# Reshaping a nanobody against a Sel1 repeat protein

The target is a Sel1 repeat-containing protein from Morganellaceae.

Target sequence: MNIFIIKNNRIAFISLFLFLFQPIPSYSESPNKCFAGTKSFTVCESLAKQGDDEALLTLGYLYEAGLGVEKNTVAAEKIYQNLADKNNKEGFNLLARLKATQGKKEEAIRLYQKAIDLGSSAALYNLGIL

Starting nanobody, numbered sequentially along its chain: QVQLVESGGGSVQAGGSLRLSCAASGSTSSIKVVGWFRQAPGKEREGVAALIIPFGSTYYANSVKGRFTVSLDNAKNTVYLQMNSLKPEDTALYYCAAAVADVVGEDGENFYAYWGQGTQVTVSA

Structure prediction before any mutation:
Amino acid sequence: MNIFIIKNNRIAFISLFLFLFQPIPSYSESPNKCFAGTKSFTVCESLAKQGDDEALLTLGYLYEAGLGVEKNTVAAEKIYQNLADKNNKEGFNLLARLKATQGKKEEAIRLYQKAIDLGSSAALYNLGIL
Amino acid sequence: QVQLVESGGGSVQAGGSLRLSCAASGSTSSIKVVGWFRQAPGKEREGVAALIIPFGSTYYANSVKGRFTVSLDNAKNTVYLQMNSLKPEDTALYYCAAAVADVVGEDGENFYAYWGQGTQVTVSA
Repeated sequence: MNIFIIKNNRIAFISLFLFLFQPIPSYSESPNKCFAGTKSFTVCESLAKQGDDEALLTLGYLYEAGLGVEKNTVAAEKIYQNLADKNNKEGFNLLARLKATQGKKEEAIRLYQKAIDLGSSAALYNLGIL
Repeated sequence: QVQLVESGGGSVQAGGSLRLSCAASGSTSSIKVVGWFRQAPGKEREGVAALIIPFGSTYYANSVKGRFTVSLDNAKNTVYLQMNSLKPEDTALYYCAAAVADVVGEDGENFYAYWGQGTQVTVSA
């Protein structure tokens, strides 16, 4: 089985090829359902209460930027900290970005590094422009 | 304040492609979300796609997933909606809308503070 470890070129490749002819591939995607309609803050708040962490992260940003809600960086920080406590990489990333805007550069670098260690490419970019 | 102008609408046959443009002017650095909406005659306006600019996160309605793609050209302050494999059911007036930092709509129900005037897309069988 030389090629499947890398490319599945022999007999296993034929089997993989047959799977590729299945109907329109269903791929797991985490669409940001907050934005399905025109009431994104209300939808996002509801989804976050139901345990959707992508919605929770987004809700934190809506508070930070004042999008559909009065700007509230204290609420945003609490949300990002909650996600960071659960090892959510983008929670660390957004918490770091918030600390950077507050002039807390050393804390921001540490938080970016944690997000990078968890696989956040966004945090890598953000640290690079800090 | 922000101004949004859609363009790129037109008539195509089923299976064709169109690219809509949403050109933004004014205080464009404050735009954080751009949404694409459509409304067919006699139907409610529905969300088609969205781009959450700081994250690069996207939304697509199930009816367009895999066929439509949203993208951003920062140099031109323009968001695109690439529409492939068009169907007669995609016929509608298409709008772009922007949510802007520190602009709160009435009671949160007006998340998108700025709207374009729309561009018509007509897909014939």

All structures and binding outcomes here are computer predictions, not measurements.

## 1. Glutamines in CDR3

What does D102Q + F111Q do to the nanobody? Predicted affinity falls sharply, and the starting sequence remains the working design. D102 made backbone hydrogen bonds with target A65 and G66, while F111 lay against target F35, S40, L62, L67 and G68. The mutant cannot be placed reliably, perhaps because glutamine is too polar for that largely hydrophobic patch.

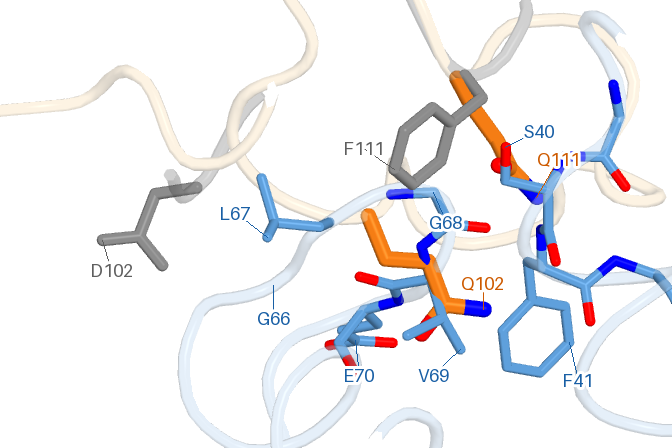
F111Q + D102Q overlaid on the earlier pose near target S40, G66 and L67, with old side chains gray, new ones orange and target residues blue. Each close-up shows one of several predicted models, with close polar atoms joined by dashes; some don't hold up in repeat predictions, and the text doesn't count them.

## 2. Three CDR3 side chains

How does V104T + E109N + F111V fare? It ranks about the same and is not kept. In a shifted pose, T104 meets target G68 instead of V69, and N109 trades target K39 for a hydrogen bond to T42. V111 keeps target F35 and S40, loses the leucines and gains a backbone bond to T38. Gains may offset losses.

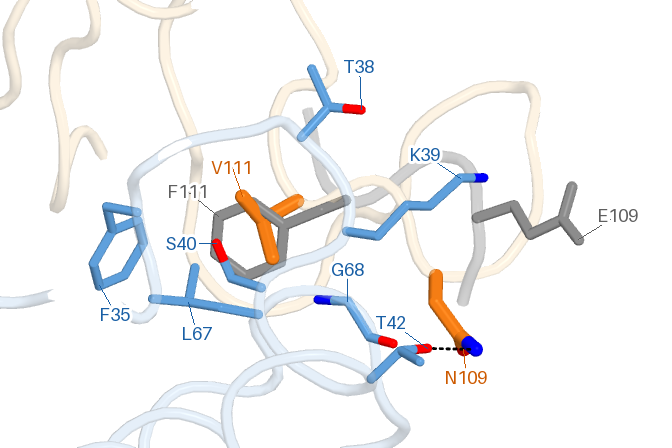
F111V + E109N beside target F35, T38, S40 and T42.

## 3. Tyrosine, proline and aspartate

What follows from F55Y + V100P + V104D? The mutant ranks far worse, with no dependable binding mode. F55 had rested on target Y61 and L94, V100 grazed target G66 and L67, and V104 met target V69. Added polarity or a proline-constrained loop could be responsible.

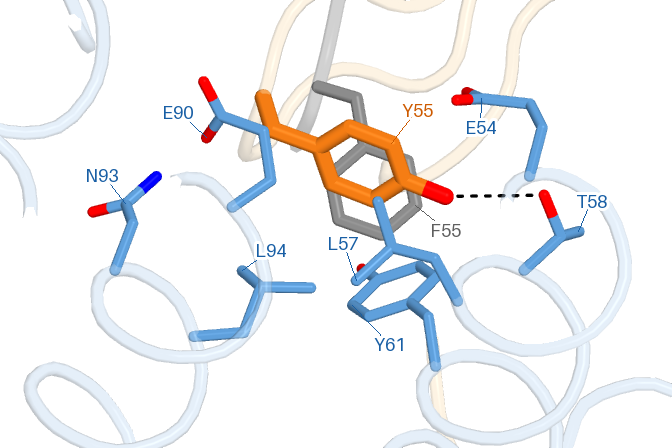
F55Y near target Y61 and L94.

## 4. Conservative swaps

Does D102N + Y112F matter? Yes, predicted affinity falls. The pose shifts, and N102 keeps the backbone bond to target A65 but not G66. Lacking tyrosine's hydroxyl, F112 leaves target T38 and only brushes F35 and G37. Either loss could contribute.

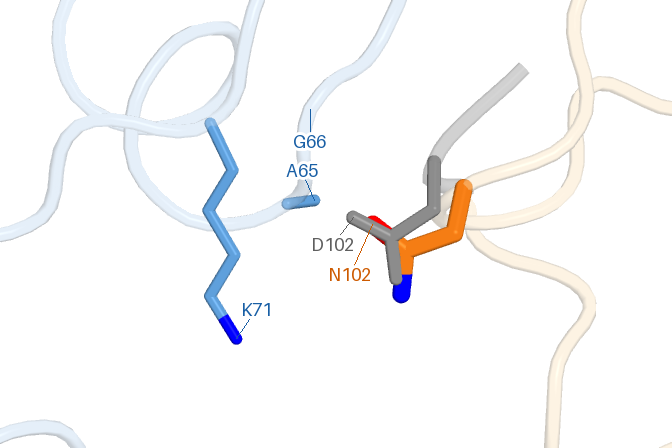
D102N beside target A65 and G66.

## 5. CDR1 and CDR3 together

Where does V33L + D102E + Y112M rank? Far below the working design. The original residues engaged target F35, A65 and G66, and T38, respectively, but no trustworthy complex now emerges. A longer side chain at binder position 33 might crowd target F35, though nothing isolates that effect.

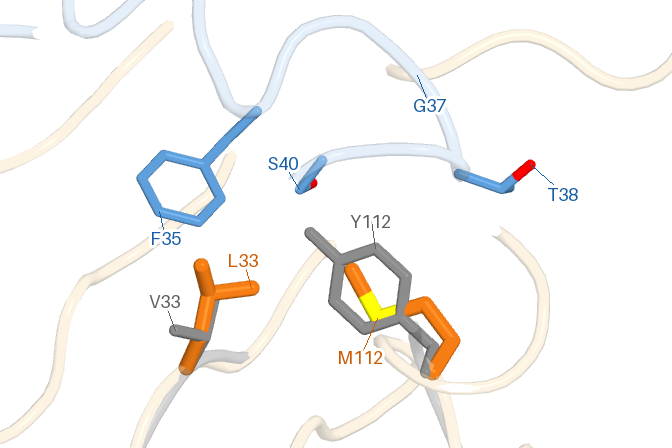
Y112M + V33L overlaid on the earlier pose near target F35 and T38.

## 6. Exchanging phenylalanines

What happens with F55L + S57T + F111Y? Predicted affinity drops steeply, and the nanobody's placement becomes uncertain. F55 had contacted target Y61 and L94, while S57 only skimmed target N32 and E54. One possible cause is the new hydroxyl on Y111, where phenylalanine met target F35, L62 and L67.

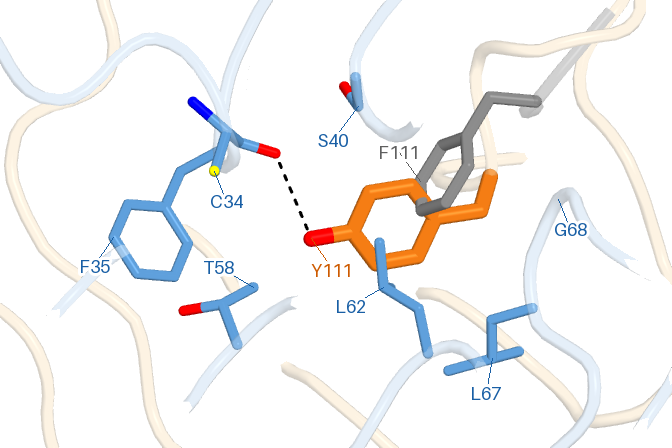
F111Y among target F35, L62 and L67.

## 7. Leucine and lysine

How does F55L + A101K compare? It ranks better and becomes the working design. L55 preserves the contacts with target Y61 and L94, so a ring is not essential there. A101 only grazed target A65 through L67, whereas the longer K101 lies against A65. Either mutation could supply the gain.

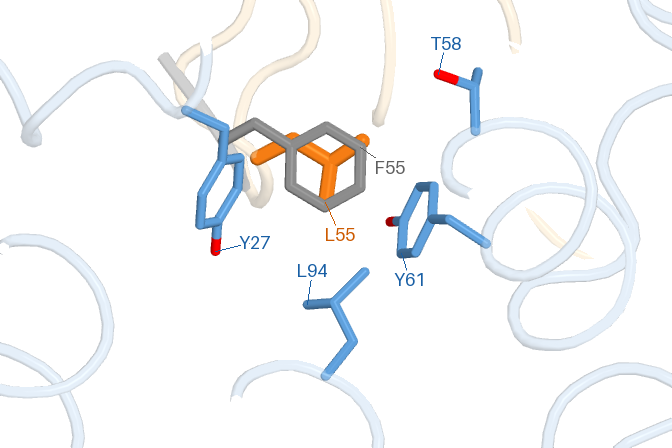
F55L beside target Y61 and L94.

## 8. Polar replacements

What comes of L55Y + F111N + Y112K? A large fall in predicted affinity, with no reliable docking. L55 and F111 had covered hydrophobic surfaces around target L94 and F35, and Y112 met target T38. Burying more polar groups there is plausibly costly.

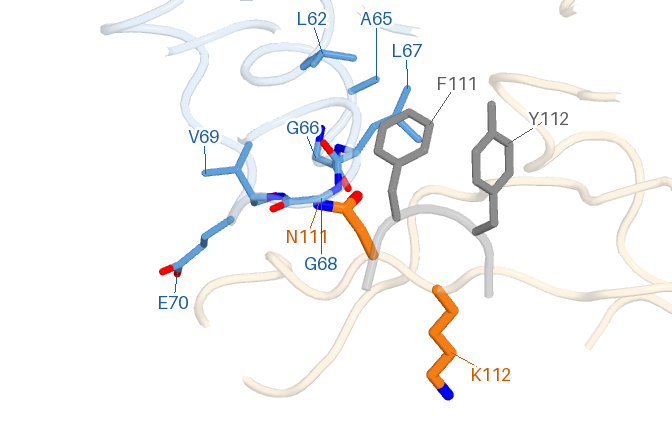
F111N + Y112K overlaid on the earlier pose near target L62 and L67.

## 9. Phenylalanine and asparagine

Which way does L55F + G105N move the prediction? The mutant ranks worse. F55 adds target Y27 and R97 to its partners, and N105 reaches target G68 where glycine had no steady contact. However, binder V104 loses target V69, which may outweigh those additions.

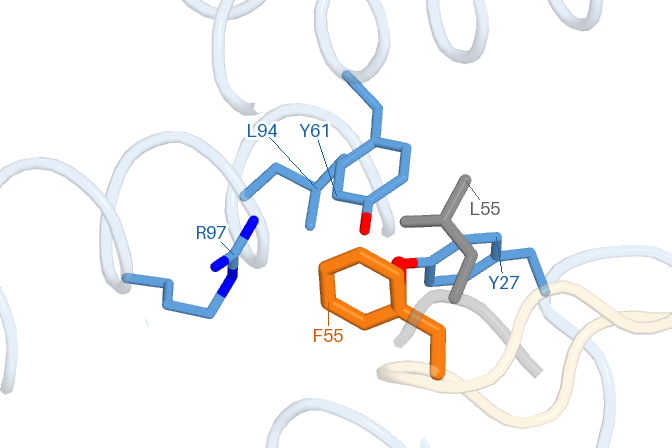
L55F among target Y27, Y61, L94 and R97.

## 10. Methionine and glycine

What is the effect of Y59M + E109G? It ranks far worse, without a credible bound arrangement. Y59 had spread across target N32, F35 and A36, and E109 lay along target K39. Methionine lacks the flat ring and glycine removes the acidic side chain, so both contacts may suffer.

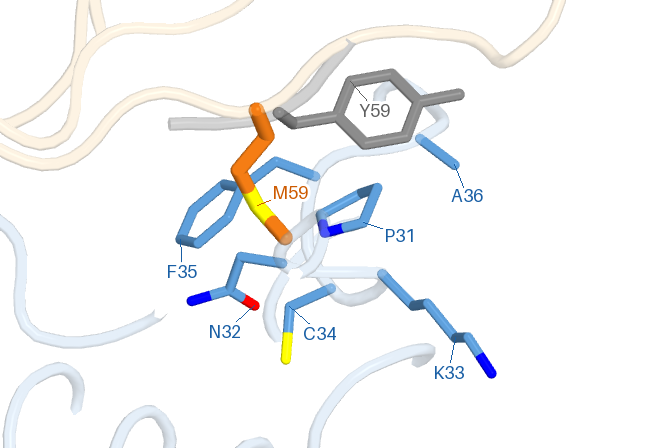
Y59M overlaid on the earlier pose near target N32, F35 and A36.

## 11. Neighbors in CDR2

How does L55F + G56Y + S57T perform? Predicted affinity falls. As the pose shifts, F55 adds target L57, T57 hydrogen-bonds to target E54, and binder Y59 gains target K33. Y56, like the glycine before it, has no steady partner. These contacts do not explain the decline.

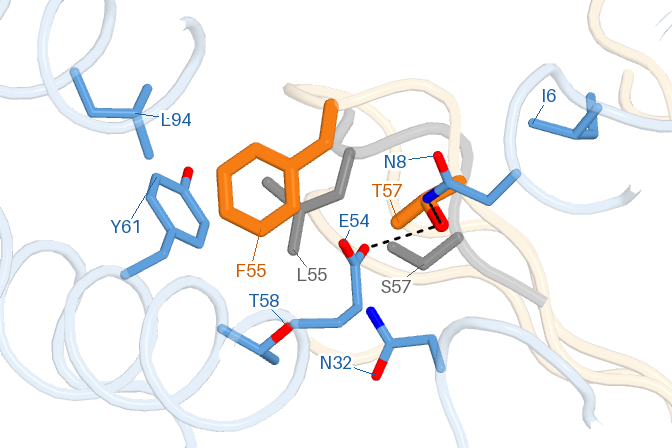
L55F + S57T near target E54, Y61 and L94.

## 12. Larger side chains

Where does S57L + D102E + G108V land? It ranks far worse, in a different pose. E102 loses the backbone bonds to target A65 and G66. Binder L57 only skims the helix around target E54, and V108 grazes target T38, apparently little compensation.

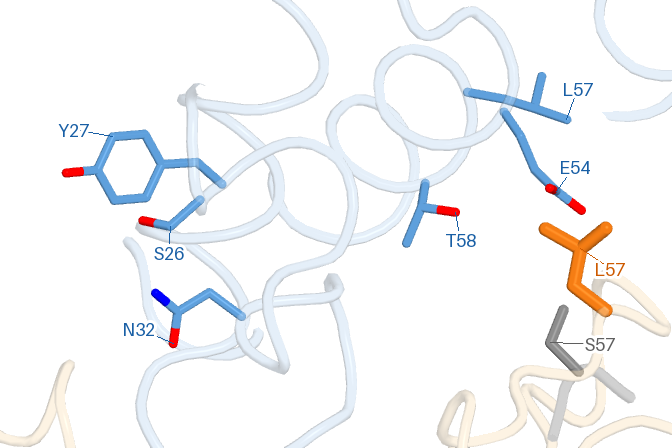
S57L near target E54, L57 and T58.

## 13. Redistributing bulk

What does P54F + L55A + Y112R bring? Much lower predicted affinity, and no settled placement. P54 and L55 had both leaned on target Y61, and Y112 on target T38. Removing proline may loosen CDR2, while alanine probably cannot reach as far as leucine.

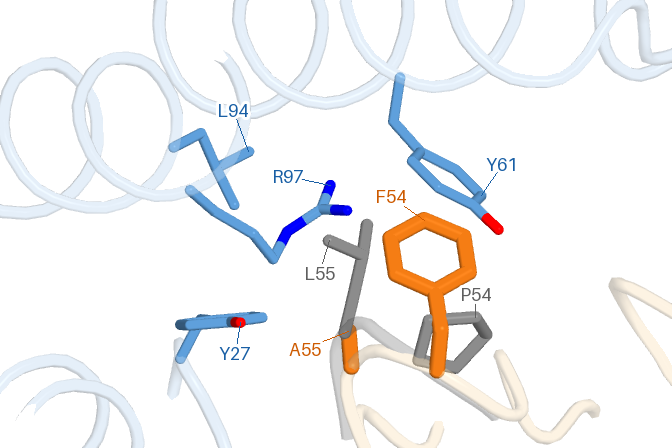
P54F + L55A overlaid on the earlier pose near target Y61 and L94.

## 14. CDR1 and CDR2 together

What about K32D + I52L + L55F? Predicted affinity rises, and this mutant becomes the working design. D32 keeps target L67 and gains a hydrogen bond to target Y61, whose hydroxyl suits a carboxylate. L52 retains target F35 and also reaches Y61. F55 holds target Y61 and L94 while adding packing and a backbone bond with Y27. Since L55F also appears in worse mutants, its value may depend on its companions.

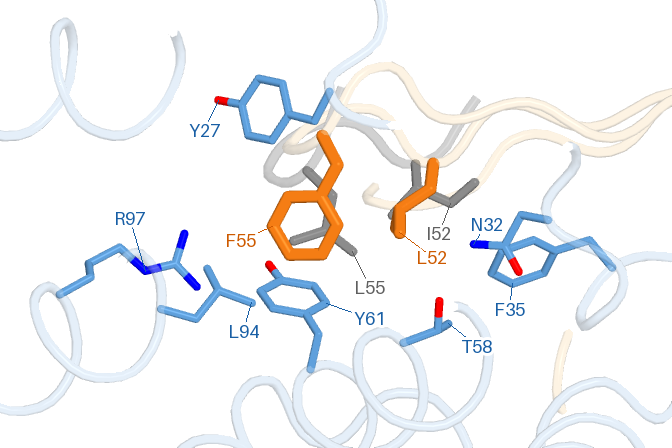
L55F + I52L among target Y27, F35, Y61 and L94.

## 15. Isoleucine and two charges

How does T58I + V104E + Y112K rank? Far worse, with no convincing complex. T58 had a backbone bond to target N32, V104 touched target V69 and E70, and Y112 met target T38. Repulsion between E104 and target E70 is one possible cause, and loss of the tyrosine ring another.

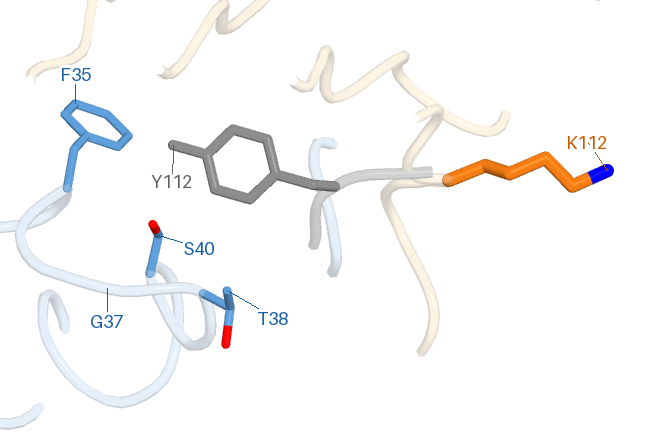
Y112K overlaid on the earlier pose near target G37 and T38.

## 16. Aspartate, serine and tyrosine

What results from S57D + D102S + F111Y? Predicted affinity plunges, leaving the binding mode unresolved. S57 had hydrogen-bonded to target N32, and D102 to target A65 and G66. As in mutant 6, a hydroxyl may fit poorly near target L62 and L67, but F111Y again has company.

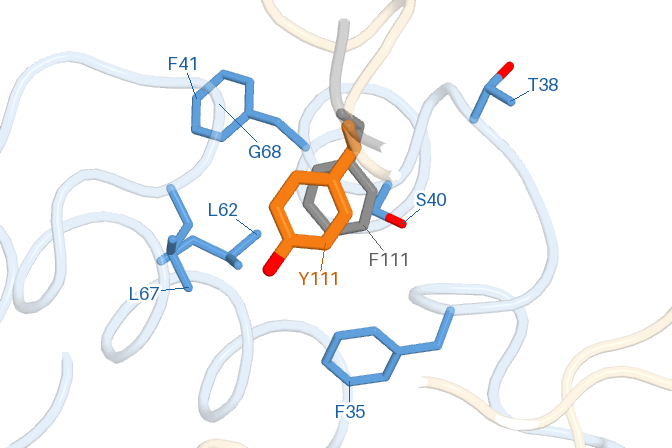
F111Y beside target F35, S40, L62 and L67.

## 17. Replacing glycines

What changes with G56Y + G108V? The mutant ranks far worse. Both glycines had only brushed the target, whereas Y56 meets target M1 and V108 meets target T38. The pose shifts, and binder K101 and E106 gain target A65 and K39, respectively. Meanwhile, framework F37 loses target G37 and T38, and F55 loses its backbone bond to target Y27, apparently a poor trade.

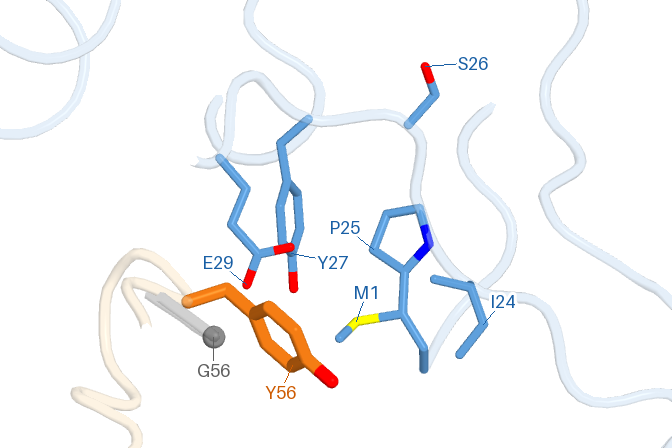
G56Y near target M1, I24, P25 and S26.

## 18. Branched side chains

How does S57T + G108V turn out? Predicted affinity falls a long way. T57 touches target N32 without serine's hydrogen bond, and V108 settles against target T38. Binder E106 gains target K39, F41 and T42, but the shifted pose repeats the F37 and F55 losses of mutant 17. That points to the shared G108V without proving it.

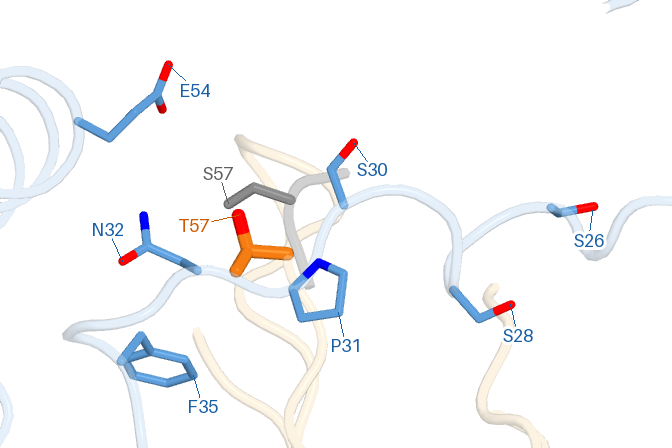
S57T near target N32, F35 and E54.

## What this target wants

The best design is mutant 14, carrying K32D + I52L + A101K, with position 55 back to phenylalanine. It ranks far better than the start, and its predicted interface is moderately confident.

Final sequence: QVQLVESGGGSVQAGGSLRLSCAASGSTSSIDVVGWFRQAPGKEREGVAALLIPFGSTYYANSVKGRFTVSLDNAKNTVYLQMNSLKPEDTALYYCAAAVKDVVGEDGENFYAYWGQGTQVTVSA

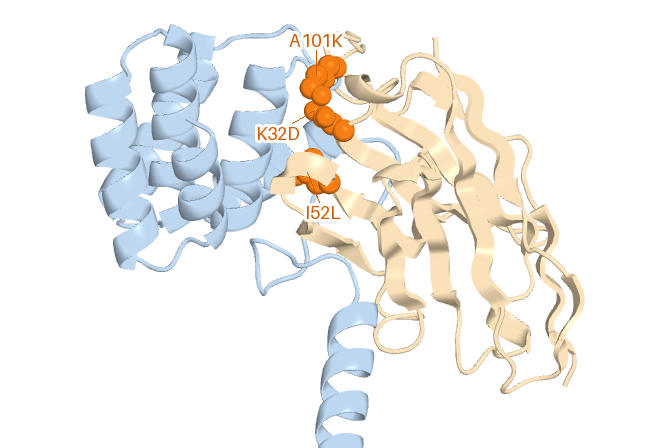
The final complex, with the target pale blue, the nanobody pale orange and the side chains of K32D + I52L + A101K as orange spheres.

The predictions favor hydrophobic cover for target F35, supplied by binder V33, A50, L52, Y59 and F111. Around target Y61, they favor a hydrogen-bond acceptor at binder position 32 together with L52, P54 and a sizable nonpolar residue at 55, either phenylalanine or leucine depending on context. In CDR3, they favor keeping K101, the backbone bonds of D102, V103 and G105 to the target's A65–G68 stretch, nonpolar V104 against target V69, and acidic E109 salt-bridged to target K39. The binder's aromatic F37, Y112 and W115 surround target T38.

The predictions disfavor polar residues at binder position 111, tyrosine at 55 or 56, valine at 108, and replacement of D102 or Y112. Every such mutant ranks worse, although each carries other mutations that may share the blame.